# Reading an antibody interface on ThiS

A glutamate projects from a helix of ThiS, a sulfur carrier protein from Sphingobacteriaceae, toward two arginines and an aspartate of the starting antibody. On one side of this helix lies a strand bearing two phenylalanines, and on the other a largely polar loop. Every structure here is a prediction, and each verdict on binding is computed from it rather than measured.

Target sequence: MEVNINHQTFFVNGQHLIAALESYGLTQTKGVAIAVNEHVVPKSSWESFQIHPGDHITIITAAQGG

Starting antibody Fv: VH: QVQLVQSGAEVKKPGASVKVSCKASGYTFITAFINWVRQAPGQGLEWMGWINTYSGVTNYAQKVQGRVTMTADTSTSTAYMDLRSLRSDDTAVYYCARQLFDSPVDGMDVWGQGTTVTVSS VL: DIVMTQTPLSLSVTPGQPASISCKSSQSLLDLRGESRLYWYLQKPGQPPQLLIYKASNRLSGVPDRFSGSGSGTDFTLKISRVEAEDVGIYYCMQGVQTPLTFGQGTKVEIK

Numbering runs sequentially along each chain and follows no antibody convention. Each variant is compared with the running best, initially the starting design.

## The light-chain edge of the site

The first variant changes light-chain arginine 33 to lysine in CDR-L1, where the arginine rests against target Ile18 and forms a salt bridge with that helix glutamate, Glu22. The ranking is about the same, so arginine stays. Lysine keeps the Ile18 contact but loses the bridge, while light-chain Leu32 and Arg37 gain contacts with target Thr27. This bridge appears dispensable, or its loss is offset.

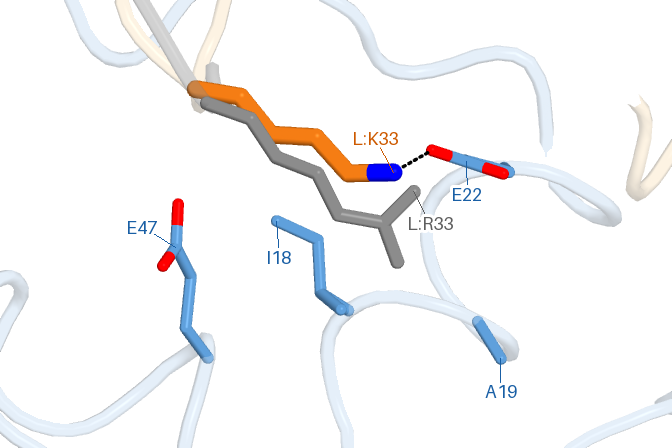
Light-chain arginine 33 (gray) to lysine (orange), with target Ile18, Ala19, Glu22 and Glu47 in blue. Only one of the repeated predictions is pictured each time, with dashes for its possible hydrogen bonds; the discussion ignores those that don't recur across predictions.

In CDR-L3, light-chain glutamine 98 to tyrosine replaces a residue that only grazes target Thr27 and Gln28. The modelled interface holds steady, and the substitution is set aside. The ring lies against Gln28, but covering a flexible polar side chain probably adds little.

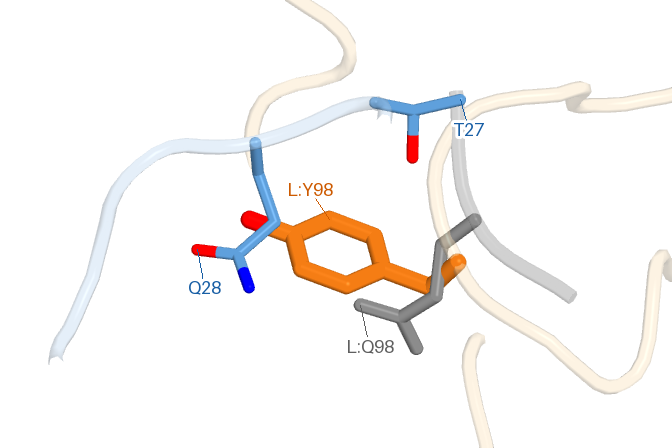
Light-chain glutamine 98 to tyrosine, beside target Thr27 and Gln28.

## The strand and the end of the helix

Heavy-chain phenylalanine 101 to asparagine alters a CDR-H3 residue that presses on Ser23 of the target helix. This variant is less likely to bind, by the model, and is dropped. It cannot be placed reliably on the target, so its contacts are unknown. A small amide plausibly fails to replace the ring's broad packing surface.

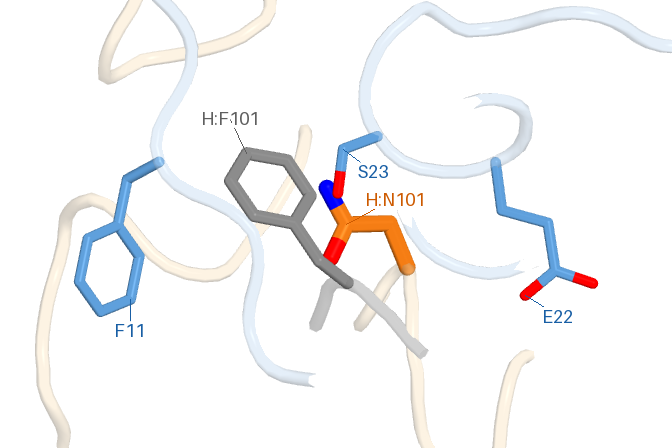
Heavy-chain phenylalanine 101 to asparagine, with target Phe11, Glu22 and Ser23.

Next comes heavy-chain serine 55 to arginine in CDR-H2, where serine touches Phe10 on the target strand. The variant ranks level with the running best, which keeps serine. Arginine forms a salt bridge with target Glu2 and leans on Thr9, but both this position and heavy-chain Asn52 lose contact with target Phe10. The gains and losses may cancel.

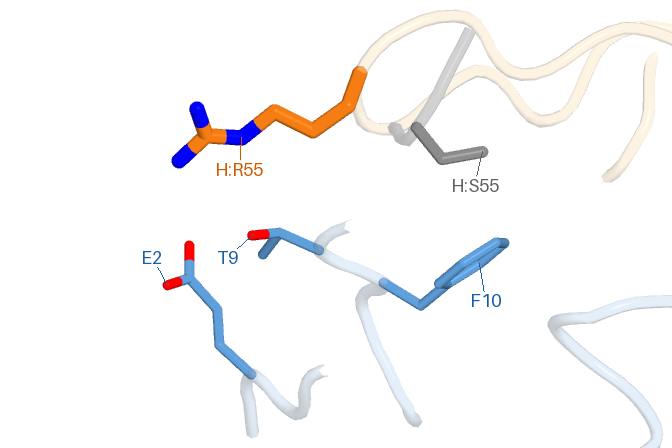
Heavy-chain serine 55 to arginine, near target Glu2, Thr9 and Phe10.

In the same CDR, heavy-chain tryptophan 50 to glutamine replaces a ring lying over target Gly25. The modelled interface deteriorates, so tryptophan remains. No trustworthy arrangement of the complex emerges. Glycine leaves its backbone open to a flat aromatic partner, a role that glutamine probably fills poorly.

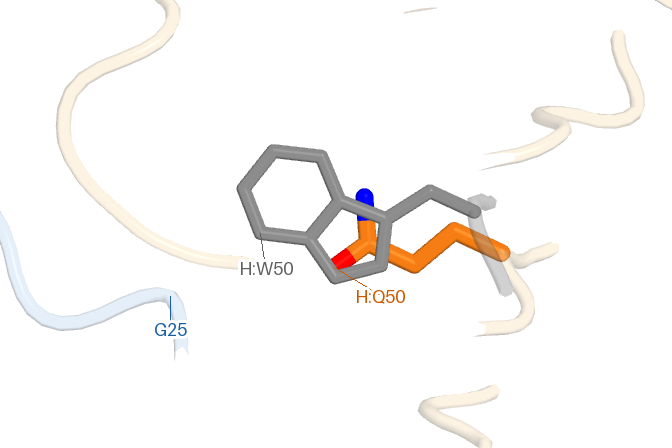
Heavy-chain tryptophan 50 to glutamine, with target Gly25.

Heavy-chain asparagine 52 to methionine, also in CDR-H2, changes a residue that touches target Phe10 and hydrogen-bonds to the backbone of target Ser23. It ranks worse and is not kept. Its placement is uncertain, but methionine is longer and lacks the amide, suggesting that this position needs a compact hydrogen-bonding group.

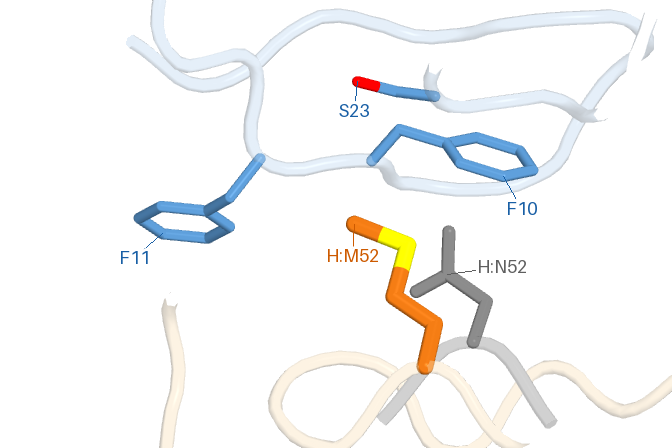
Heavy-chain asparagine 52 to methionine, alongside target Phe10, Phe11 and Ser23.

In CDR-H1, heavy-chain phenylalanine 33 to aspartate exchanges another ring that sits against target Ser23. By the model, binding becomes less likely, and phenylalanine is retained. The prediction is too unsure to assign new contacts. Loss of aromatic packing is a likely cause, and a negative charge near target Glu22 could add to the cost.

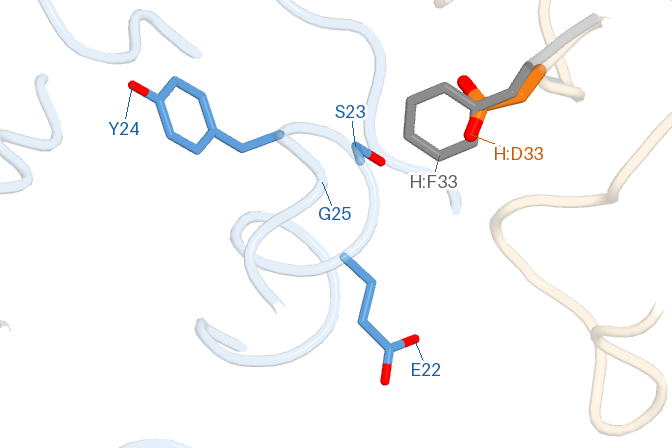
Heavy-chain phenylalanine 33 to aspartate, overlaid on the earlier design's pose, with target Glu22, Ser23, Tyr24 and Gly25.

## CDR-L1 between helix and loop

Light-chain leucine 32 to glycine removes a side chain that nestles against target Ile18 and Thr29. The variant ranks worse and is discarded. No dependable binding geometry is predicted. Glycine presumably leaves a hydrophobic patch uncovered, and it may also make the antibody loop more flexible.

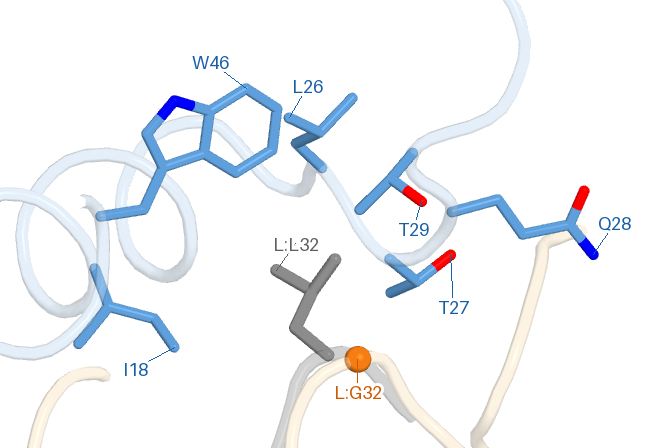
Light-chain leucine 32 to glycine, overlaid on the earlier design's pose, with target residues including Ile18, Thr29 and Trp46.

Further along, light-chain arginine 37 to tyrosine replaces the other salt-bridge partner of target Glu22. Here the modelled interface deteriorates, leaving the running best unchanged. The antibody has no clear predicted position on the target. The substitution both removes a charge and inserts a rigid ring, so the bridge need not be the explanation: tyrosine may simply fit badly.

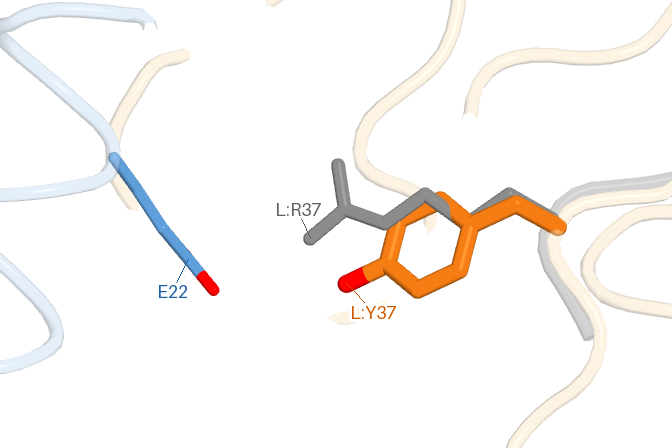
Light-chain arginine 37 to tyrosine, overlaid on the earlier design's pose, with target Glu22.

Light-chain leucine 32 to isoleucine revisits the residue touching target Ile18 and Thr29. The variant is about as likely to bind, by the model, and leucine stays. Isoleucine keeps both contacts. Taken with the glycine result, this suggests that hydrophobic bulk matters more here than where the side chain branches.

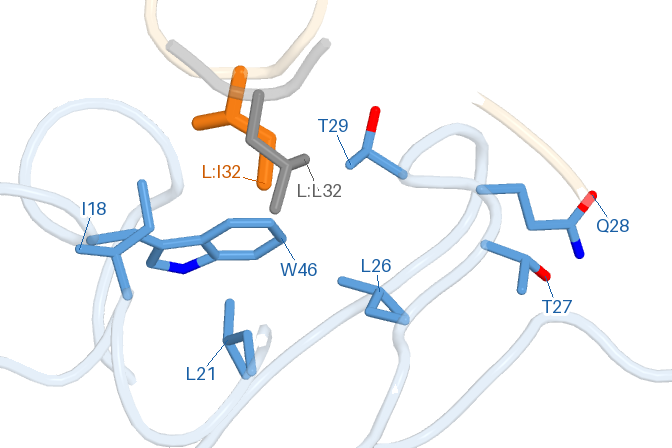
Light-chain leucine 32 to isoleucine, among target residues including Ile18, Leu21, Thr29 and Trp46.

## Around the helix glutamate

Heavy-chain aspartate 102 to serine changes a CDR-H3 residue lying against target Ala19. The variant ranks far better and becomes the running best. Serine hydrogen-bonds to target Glu22 and to the backbone of Ala19, and heavy-chain Asp106 no longer sits close to the like charge of Glu22. On the target loop, Gln28 gains a hydrogen bond from the backbone of light-chain Leu30, while Thr27 gains a backbone hydrogen bond with light-chain Leu32 and packing from light-chain Arg37. A small neutral hydroxyl probably suits the glutamate because it donates a hydrogen bond where a carboxylate would be repelled.

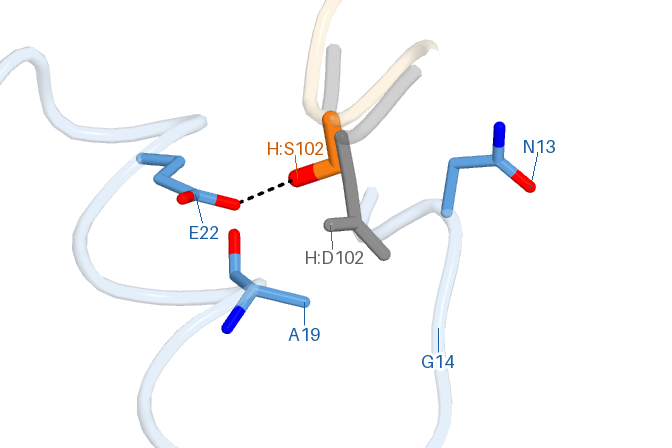
Heavy-chain aspartate 102 to serine, with target Asn13, Gly14, Ala19 and Glu22.

Light-chain leucine 101 to tyrosine concerns a CDR-L3 residue with no consistent contact with the target. The modelled interface improves, and tyrosine is carried forward alongside heavy-chain Ser102. It makes no lasting target contact either, so the contacts do not explain the result. An indirect effect on how the antibody loops are supported is possible.

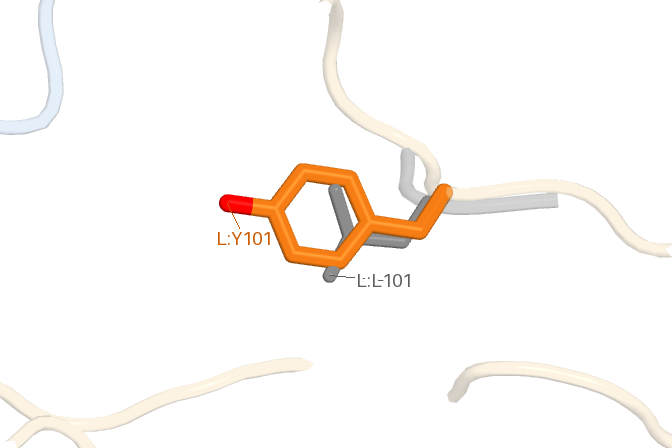
Light-chain leucine 101 to tyrosine, with no target residue near enough to be drawn.

Heavy-chain phenylalanine 33 to asparagine returns to the CDR-H1 ring, which in the running best only brushes target Glu22, Ser23 and Gly25. The variant is far less likely to bind, by the model, and is rejected. Its docking is too uncertain to describe. Since neutral asparagine and charged aspartate both fare poorly, the missing ring is the likely common cause. Even with little target contact, it may brace the neighbouring side chains.

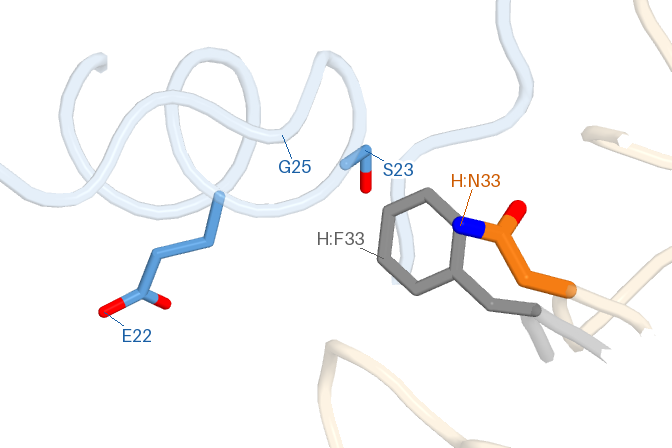
Heavy-chain phenylalanine 33 to asparagine, near target Glu22, Ser23 and Gly25.

Light-chain arginine 37 to serine shortens a CDR-L1 residue that now both pairs with target Glu22 and touches Thr27. The ranking hardly moves, and arginine is kept. Serine has no stable contact with the target, and contacts with target Phe10, Leu21 and Gln28 are lost elsewhere. In exchange, heavy-chain Phe33 meets target Ser23, and heavy-chain Phe101 engages target Phe11 and Asn13. The salt bridge thus seems optional in this background, which points toward shape as the trouble with tyrosine.

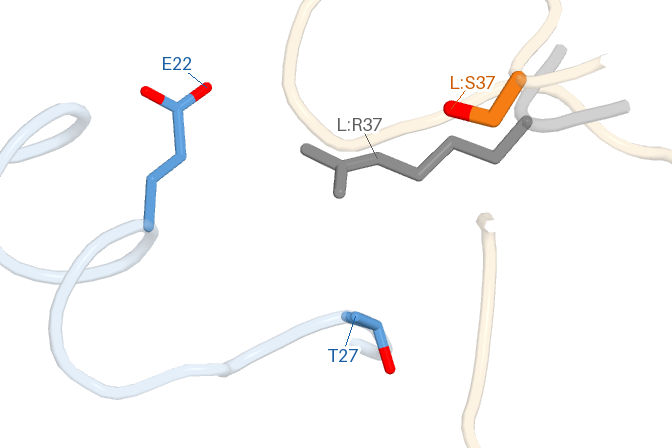
Light-chain arginine 37 to serine, beside target Glu22 and Thr27.

With heavy-chain serine 102 to tyrosine, the CDR-H3 hydroxyl that hydrogen-bonds to target Glu22 moves to the end of an aromatic ring. The modelled interface deteriorates sharply, so serine stays. Tyrosine rests on target Ala19 without bonding to Glu22. Elsewhere, light-chain Leu30 loses its bond to target Gln28, and heavy-chain Phe33 gains contact with target Gly25. The hydroxyl apparently needs a short side chain to meet the glutamate.

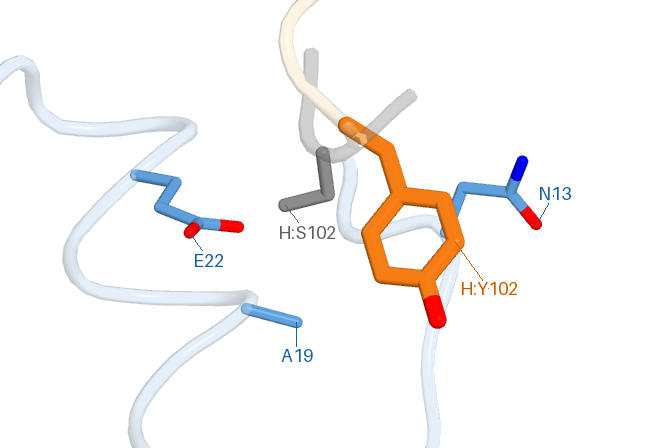
Heavy-chain serine 102 to tyrosine, with target Asn13, Ala19 and Glu22.

## The CDR-H2 rim

Heavy-chain valine 57 to lysine replaces a short, branched side chain touching target Phe10. The variant is more likely to bind, by the model, and takes over as the running best. Lysine lies against both Phe10 and Tyr24 of the target. Heavy-chain Phe33, Trp50 and Phe101 gain packing on target Ser23, Gly25 and Phe11 respectively, although the bond from light-chain Leu30 to target Gln28 is lost. No new salt bridge appears, so the benefit may come from lysine's long hydrocarbon stem reaching both rings.

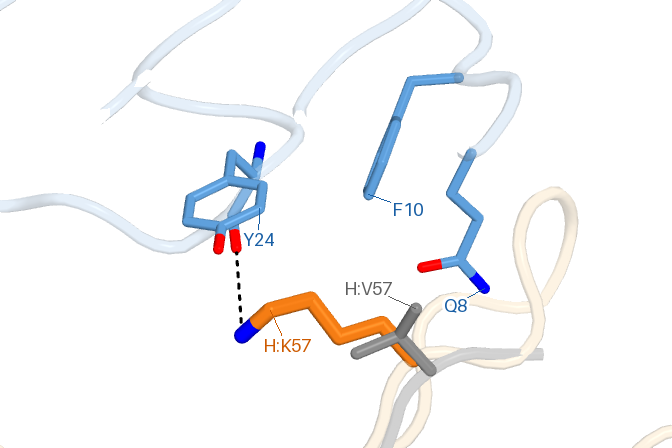
Heavy-chain valine 57 to lysine, alongside target Gln8, Phe10 and Tyr24.

## The whole interface

The best design overall combines heavy-chain aspartate 102 to serine, light-chain leucine 101 to tyrosine and heavy-chain valine 57 to lysine. It ranks far better than the start, and its interface is predicted with confidence.

Final sequence: VH: QVQLVQSGAEVKKPGASVKVSCKASGYTFITAFINWVRQAPGQGLEWMGWINTYSGKTNYAQKVQGRVTMTADTSTSTAYMDLRSLRSDDTAVYYCARQLFSSPVDGMDVWGQGTTVTVSS VL: DIVMTQTPLSLSVTPGQPASISCKSSQSLLDLRGESRLYWYLQKPGQPPQLLIYKASNRLSGVPDRFSGSGSGTDFTLKISRVEAEDVGIYYCMQGVQTPYTFGQGTKVEIK

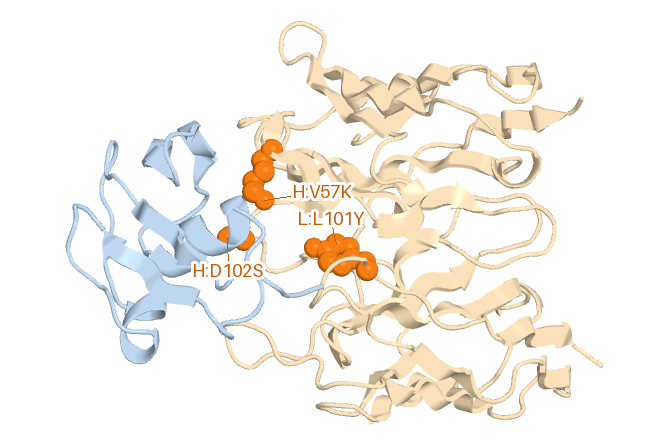
The final complex, with the target pale blue, the antibody pale orange and side chains that differ from the start as orange spheres.

Opposite target Glu22, the predictions favor a small, neutral hydrogen-bond donor at heavy-chain position 102, with serine far ahead of acidic aspartate or bulky tyrosine. Around target Ser23 and Gly25, they favor aromatic rings at heavy-chain positions 33, 50 and 101, together with the backbone-binding amide of heavy-chain Asn52. Along the strand, heavy-chain Tyr54 contacts target Glu2, Thr9, Phe10 and Phe11, though no variant tests it, and the longer lysine is preferred to valine at heavy-chain position 57.

On the light chain, the predictions favor leucine or isoleucine at position 32, against target Ile18 and the nearby loop, and tyrosine at position 101 for reasons the contacts leave open. Individual salt bridges seem to count for less, since those of light-chain Arg33 and Arg37 can each be lost with little change, and adding one at heavy-chain position 55 brings no clear gain. The changes to avoid, by the model, are polar replacements for the tested heavy-chain rings, methionine at heavy-chain position 52, glycine at light-chain position 32 and tyrosine at light-chain position 37.